Mutating a nanobody against an Oxalobacteraceae DUF2384 protein

The target was a DUF2384 domain-containing protein from Oxalobacteraceae, possibly just one domain of it: MTSATASKIPLPELESAIETLAIQVFKMVQESGNPAGFDASSWVRHWIHLPLPALGGKTPASYLSSSEGRRFISNVLAMTQSGAYA

The starting binder was a 123-residue nanobody, numbered here sequentially rather than by an antibody scheme: QVQLQESGGGLVQAGGSLRLSCAASGQTFSLIAMGWFRQAPGKEREFVALINLLIGKTYYADSVQGRFTISRDNAETTVYLQMNSLKPEDTAVYYCAADYLFLGLRASDFGYWGQGTQVTVSS

Here is the predicted structure of the unmutated complex.
Amino acid sequence: MTSATASKIPLPELESAIETLAIQVFKMVQESGNPAGFDASSWVRHWIHLPLPALGGKTPASYLSSSEGRRFISNVLAMTQSGAYA
Amino acid sequence: QVQLQESGGGLVQAGGSLRLSCAASGQTFSLIAMGWFRQAPGKEREFVALINLLIGKTYYADSVQGRFTISRDNAETTVYLQMNSLKPEDTAVYYCAADYLFLGLRASDFGYWGQGTQVTVSS
Repeated sequence: MTSATASKIPLPELESAIETLAIQVFKMVQESGNPAGFDASSWVRHWIHLPLPALGGKTPASYLSSSEGRRFISNVLAMTQSGAYA
Repeated sequence: QVQLQESGGGLVQAGGSLRLSCAASGQTFSLIAMGWFRQAPGKEREFVALINLLIGKTYYADSVQGRFTISRDNAETTVYLQMNSLKPEDTAVYYCAADYLFLGLRASDFGYWGQGTQVTVSS
């Protein structure tokens, strides 16, 4: 059972969300041309527990209990690959 | 969560070079963006250079393209700014910035900041 940061999301659902995000992150790194040695699952497990300033200090994990929240986090992460420039 | 420490600033003659370093500590494993902003007296803080640590892509302000190079240490969360062909207008306090996302190149897009290091380019 995961810690209080993911207290309302069942462990199998959390693991599935992590796996989906890890596939997404791996593709982002693969497109960079150097995925060797990159552990996308470990990266995502660390990243989802970080308070993000862009989310008002909330963690990505706090969004993963709903399909809307999972989609939002996936979209935020996808924006980070393309970047929104001025 | 993340502490940033700049070093390498100083006084240099126009045409010269300096190399700035930014060492990140704390929860650095999943940082996505690290880079540099600068602020000259009487001006707003402006973007200089950035590296996306996840995919390796680099970005530069038009005013420094071709003269400045951002790079990183593969083993540590440290980024460098190599500044060549320095001009008096490059005189500023240079700030390291970082974030767990990369949503844009505005100062407001970054959550973590260093204390700044002075670069002064004399003519």

The site was largely helical and hydrophobic. The nanobody's first binding loop, CDR1, lay against the target's Trp43, His46 and Trp47, while CDR2 reached target residues including Val25, Met28, Val29 and Phe38. CDR3 stretched from the target's Leu50 and Leu52 to its Val76, Met79 and Thr80.

All structures and effects described here came from computation, not experiment. Each variant was compared with the parent sequence, meaning the best design up to that point.

The first variant changed tyrosine 100 to leucine in CDR3. The tyrosine had rested against the target's Leu50 and Leu52, with its backbone hydrogen-bonded to Trp47. Predicted affinity fell sharply, and the parent was kept. The variant could not be placed reliably on the target, so its contacts were unknown. Leucine may have been too short to cover the surface that the ring had covered.

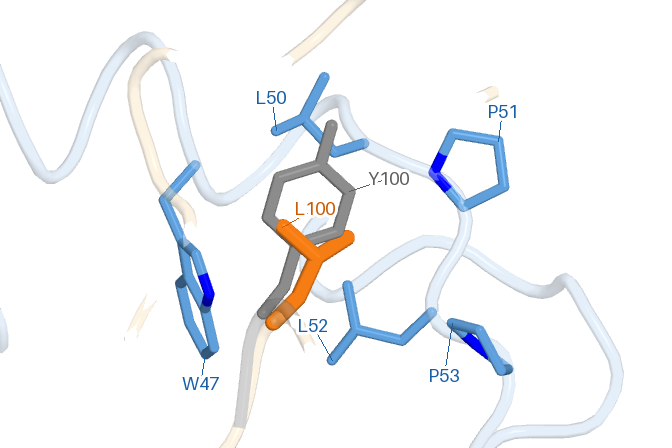
Tyrosine 100 (gray) to leucine (orange), with the target's Trp47, Leu50 and Leu52 among the residues in blue. The close-ups each come from a single predicted structure, whose polar contacts are dashed; the text follows the consensus of the predictions, so the two can differ.

Next came leucine 103 to isoleucine, at a CDR3 position touching the target's Met79. The modeled complex suggested about the same binding, and the parent stayed. Isoleucine also met Met79, as seems reasonable for a hydrophobic side chain of equal size.

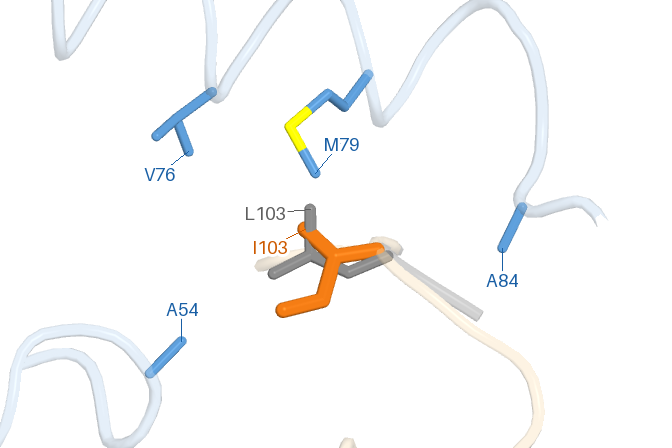
Leucine 103 to isoleucine, near the target's Val76 and Met79.

In CDR1, serine 30 was changed to lysine. The serine had sat against the target's Trp43 and Trp47, hydrogen-bonding to His46 and the Trp43 backbone. Per the model, binding moved far downward, and the mutation was dropped. No dependable binding geometry emerged. A long, charged side chain probably could not fit beside the two tryptophans.

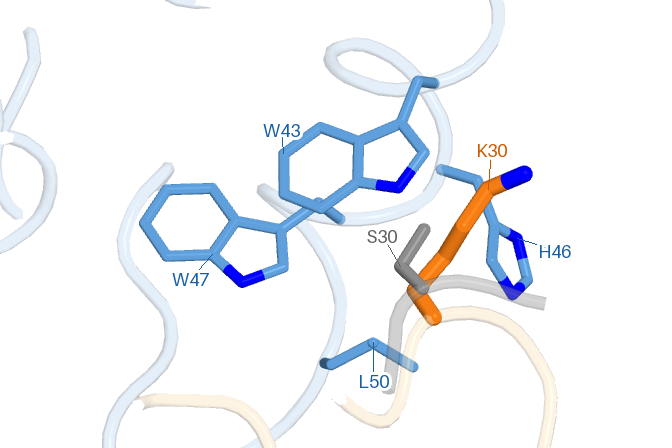
Serine 30 to lysine, beside the target's Trp43, His46 and Trp47.

One variant combined phenylalanine 29 to leucine with tyrosine 100 to arginine. The phenylalanine had lain against the target's Trp43 and His46, and the tyrosine against its Leu50 and Leu52. This binder was predicted to stick less tightly and was set aside. Arginine preserved the tyrosine's contacts and added a hydrogen bond to the target's Pro51 backbone. Leucine, however, only grazed His46, and the binder's Ser30 lost its hydrogen bonds. That pointed toward CDR1 as the problem, though the two mutations were not separated.

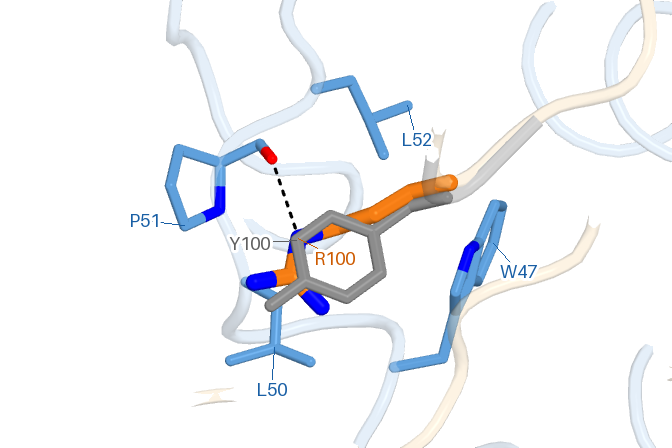
Tyrosine 100 to arginine, with the target's Trp47, Leu50, Pro51 and Leu52.

Changing phenylalanine 29 to tyrosine added a hydroxyl to the ring facing the target's Trp43 and His46. Predicted affinity rose, and this variant became the parent sequence. Tyrosine touched the same residues, and the binder's Ser30 actually lost its hydrogen bond to the Trp43 backbone, so the contacts did not explain the gain.

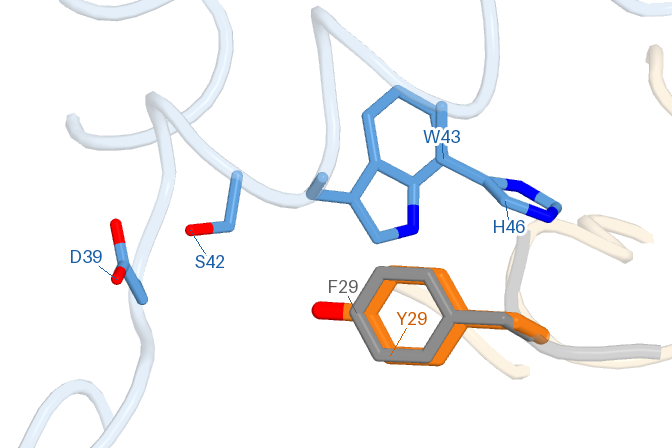
Phenylalanine 29 to tyrosine, near the target's Asp39, Ser42, Trp43 and His46.

Phenylalanine 102 to tryptophan was then paired with leucine 103 to tryptophan. The phenylalanine had touched the target's Thr80 and Gly83, with a backbone hydrogen bond to Thr80, and the leucine had touched Met79. The modeled complex suggested much looser binding, and neither was kept. The binder's Trp103 reached the target's Ala54, Val76 and Met79 and formed a backbone hydrogen bond with Ala86. Its Trp102 still touched Thr80 but lost the hydrogen bond and the Gly83 contact. Adjacent bulky rings may have pushed the loop out of position.

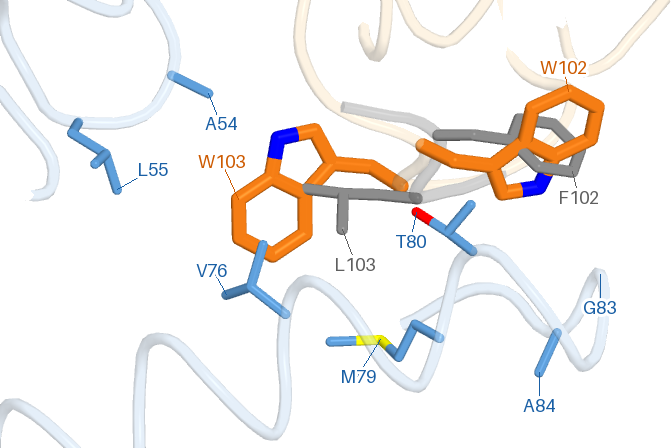
Phenylalanine 102 and leucine 103 each to tryptophan, around the target's Val76, Met79, Thr80 and Gly83.

The same two positions, facing the target's Thr80, Gly83 and Met79, next received phenylalanine 102 to tryptophan and leucine 103 to isoleucine. Per the model, binding moved downward, so the parent stood. Tryptophan touched Thr80 and Gly83 without the backbone hydrogen bond, while isoleucine left Met79 and only brushed the target's Ala54 and Tyr85. Since isoleucine alone had been neutral in the starting design, the tryptophan was the likelier cause.

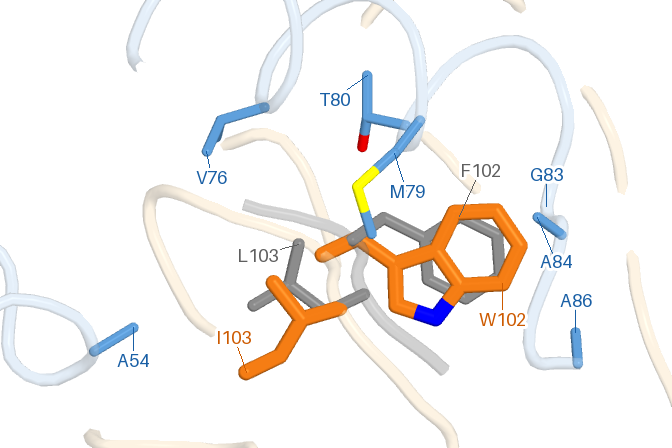
Phenylalanine 102 to tryptophan and leucine 103 to isoleucine, near the target's Met79, Thr80 and Gly83.

Tyrosine 29 to leucine replaced the ring lying against the target's Trp43 and His46. The binder was expected to stick less tightly, and the tyrosine stayed. Leucine kept His46 and made a backbone hydrogen bond to it, but lost Trp43. Both leucine variants at this position had lost that contact, suggesting that a broad aromatic ring was needed to span the two target residues.

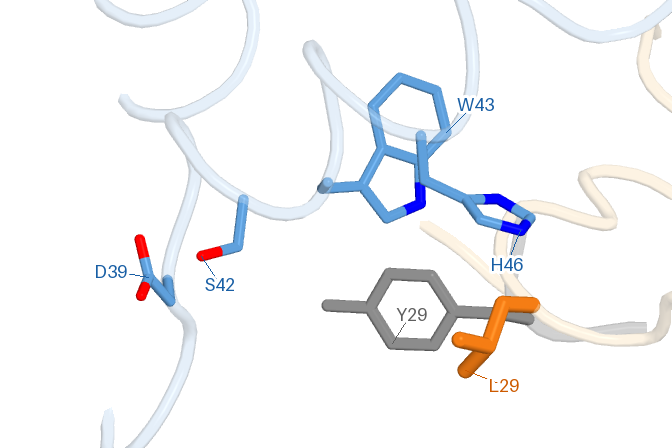
Tyrosine 29 to leucine, beside the target's Trp43 and His46.

Another variant joined leucine 101 to valine with phenylalanine 102 to leucine. In the parent, Leu101 touched the target's Trp47, Leu52 and Val76, and Phe102 touched its Thr80 and Gly83. Predicted affinity rose, and both mutations were carried forward. Valine retained only Val76, while the new leucine kept the Thr80 contact and backbone hydrogen bond. Lost contacts could hardly explain a gain. Smaller side chains may have let the loop settle more comfortably, but neither mutation could be credited alone.

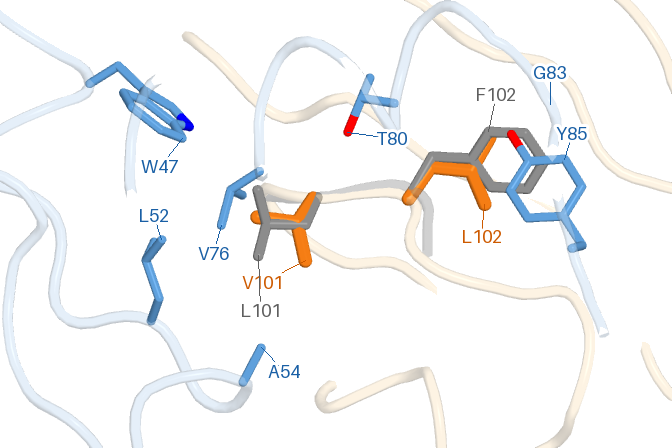
Leucine 101 to valine and phenylalanine 102 to leucine, with the target's Trp47, Leu52, Val76 and Thr80.

Tyrosine 100 to aspartate was tried together with leucine 103 to phenylalanine. The old residues had covered the target's Leu50 and Leu52, and its Met79, respectively. Modeling suggested far looser binding, and the pair was discarded. No trustworthy complex was obtained. A short, charged side chain facing two leucines was a plausible cause, although the phenylalanine could have contributed.

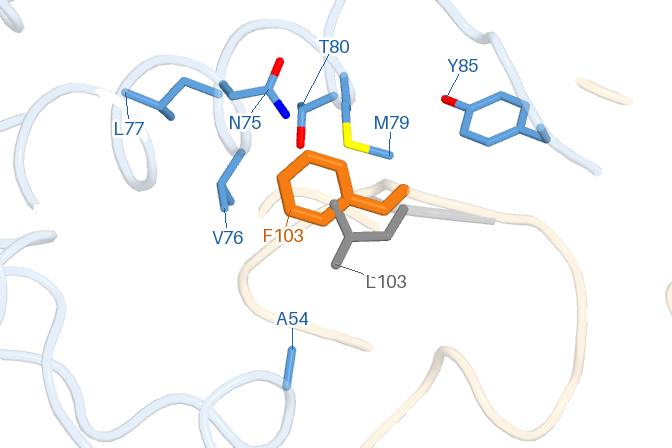
Leucine 103 to phenylalanine, overlaid on the parent's pose near the target's Val76, Met79 and Thr80.

In CDR2, tyrosine 59 to valine replaced a residue that only skimmed the target's Thr80, Gly83 and Tyr85. Per the model, binding moved neither up nor down to any real extent, and the parent remained. Valine settled against Tyr85, while the binder's Ile55 lost the target's Gln81 and its Leu102 lost both contact and hydrogen bond with Thr80. The level result suggested that these particular interactions were not indispensable.

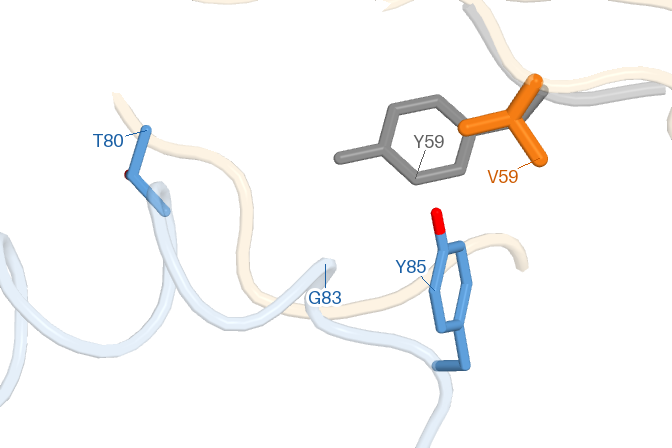
Tyrosine 59 to valine, near the target's Thr80, Gly83 and Tyr85.

Glutamine 27 to aspartate came with glycine 111 to alanine. The glutamine had been in faint contact with the target's Leu50, and the glycine with its Pro53. This binder was predicted to stick more tightly and became the new parent. Aspartate hydrogen-bonded to the target's His46, while the binder's Ser30 gave up its own bond to that residue. Alanine's methyl group rested on Pro53. A carboxylate suits a histidine and a methyl suits a proline ring, so either or both may have helped.

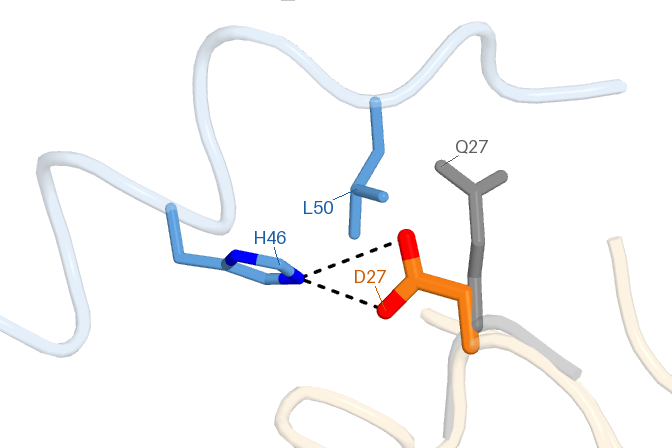
Glutamine 27 to aspartate, with the target's His46 and Leu50.

Leucine 102 to threonine altered the residue that lay against the target's Thr80 and bonded to it through the backbone. Predicted affinity fell, and leucine was retained. Threonine made only glancing contact with the target's Met79 and Thr80, the hydrogen bond disappeared, and the binder's Val101 lost the target's Val76. Threonine was probably too short and polar to seat this part of the loop.

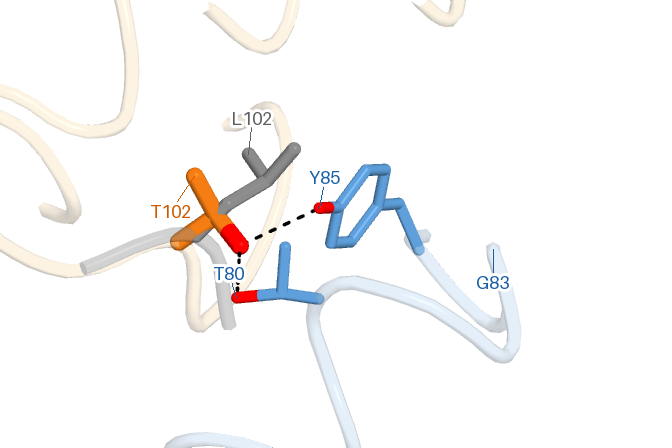
Leucine 102 to threonine, near the target's Thr80, Gly83 and Tyr85.

Leucine 103 to tyrosine put a ring at the position touching the target's Met79. The modeled complex suggested essentially unchanged binding, so the parent was kept. Tyrosine reached the target's Ala54 and Val76 as well as Met79. The binder's Val101 also gained Ala54, while its Ile55 lost the target's Ser32. There was apparently room for a ring here, but no net reward for it.

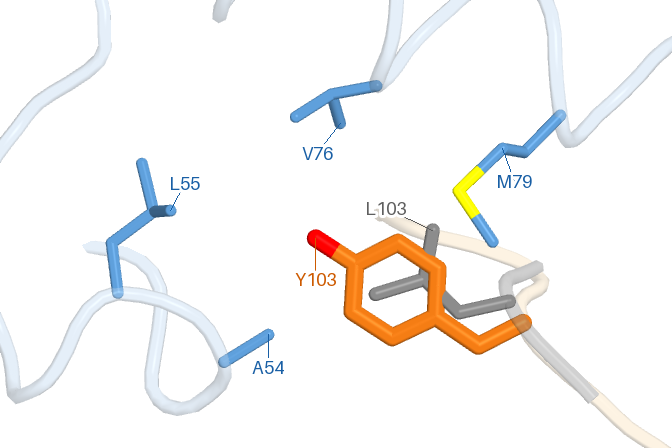
Leucine 103 to tyrosine, with the target's Ala54, Val76 and Met79.

Aspartate 27 to glutamate was combined with glycine 104 to alanine. The aspartate had hydrogen-bonded to the target's His46, and the glycine had just grazed its Ala84. Per the model, binding moved downward, and neither mutation survived. Glutamate lost the bond and merely brushed the target's His46 and Leu50, although the binder's Ser30 bonded to His46 again. Alanine met the target's Tyr85. The longer acid may have overshot the histidine, or the loop may have needed glycine's flexibility.

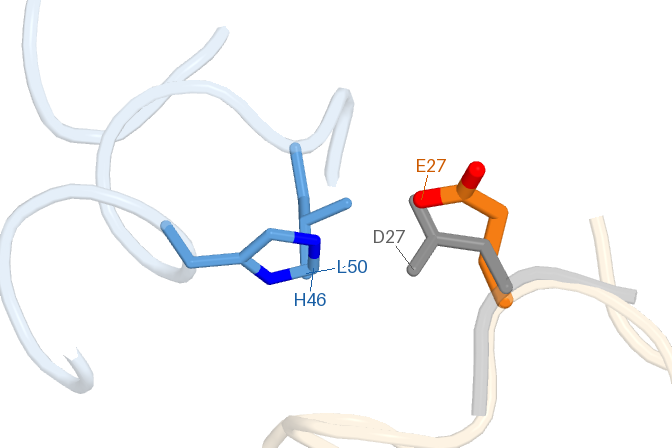
Aspartate 27 to glutamate, beside the target's His46 and Leu50.

Serine 30 to alanine was paired with valine 101 to tryptophan. The serine had touched the target's Trp43 and Trp47, and the valine its Val76. The binder was expected to stick less tightly, and the parent stood. Alanine kept the serine's contacts. Tryptophan spread across the target's Leu52, Leu55 and Val76, but the binder's Leu102 came away from Thr80 and lost its hydrogen bond. Crowding by the tryptophan seemed the likelier cause, though it was not tested alone.

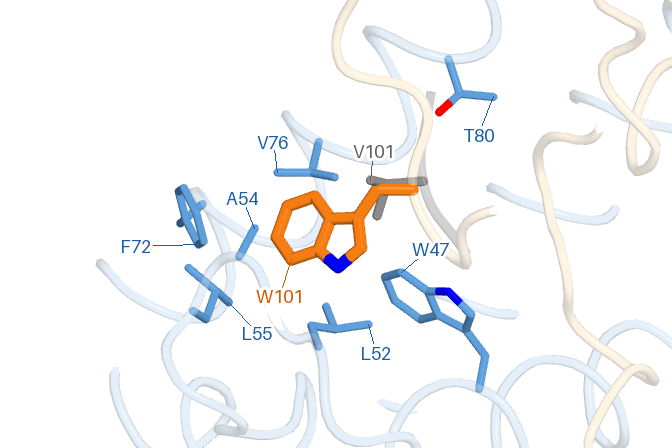
Valine 101 to tryptophan, among the target's Leu52, Leu55, Val76 and Thr80.

Isoleucine 55 to asparagine changed a CDR2 residue touching the target's Met28, Ser32 and Gln81. Predicted affinity stayed about level, and the mutation was not adopted. Asparagine kept Met28 and hydrogen-bonded to the target's Glu31, while other contacts shifted across the interface. The new polar interaction may have offset the lost packing.

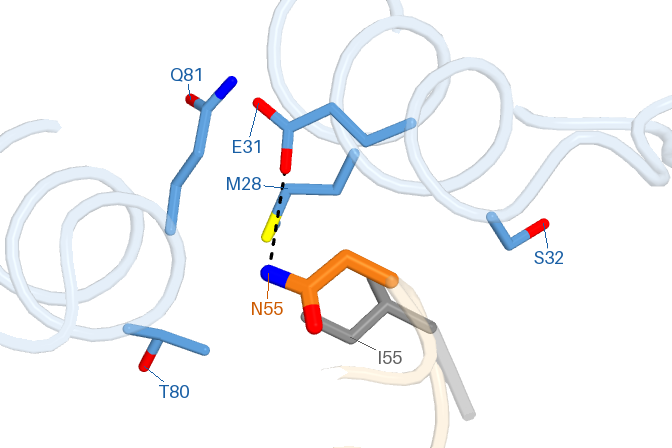
Isoleucine 55 to asparagine, near the target's Met28, Glu31, Ser32 and Gln81.

The best design overall carried Asp27, Tyr29, Val101, Leu102 and Ala111. Its interface was modeled with confidence, and it was predicted to bind far better than the starting nanobody.

Its sequence was: QVQLQESGGGLVQAGGSLRLSCAASGDTYSLIAMGWFRQAPGKEREFVALINLLIGKTYYADSVQGRFTISRDNAETTVYLQMNSLKPEDTAVYYCAADYVLLGLRASDFAYWGQGTQVTVSS

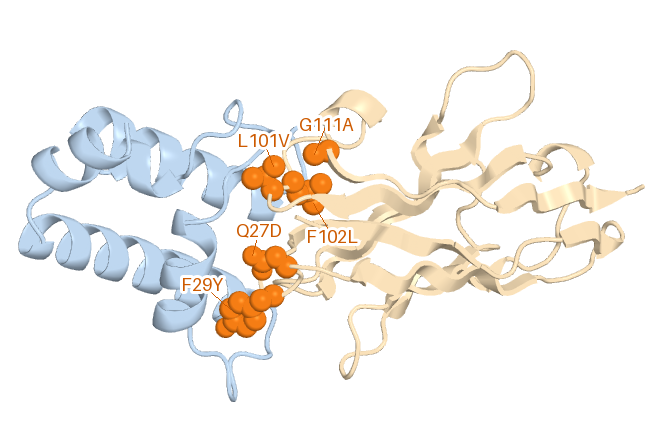
The final complex, with the target in pale blue, the binder in pale orange and the mutated side chains as orange spheres.

Against the target's Trp43, His46 and Trp47, the predictions favored an aromatic residue at binder position 29, preferably tyrosine, and a small one at 30. They favored keeping Tyr100 over the target's Leu50 and Leu52, followed by modest hydrophobic side chains at 101 and 102 facing its Val76 and Thr80. Aspartate at 27 and alanine at 111, reaching the target's His46 and Pro53, were favored as a pair. The binder's Ile32, Asn52 and Leu54 also supported the modeled interface but were never varied, while positions 55, 59 and 103 accepted substitutions without gain.

The predictions argued against leucine at 29 or 100, lysine at 30 and threonine at 102. Aspartate at 100 and tryptophan anywhere from 101 to 103 also looked unpromising, though these appeared only in double mutants. Overall, the modeled site favored side chains sized to fit it over larger ones that simply touched more of the target.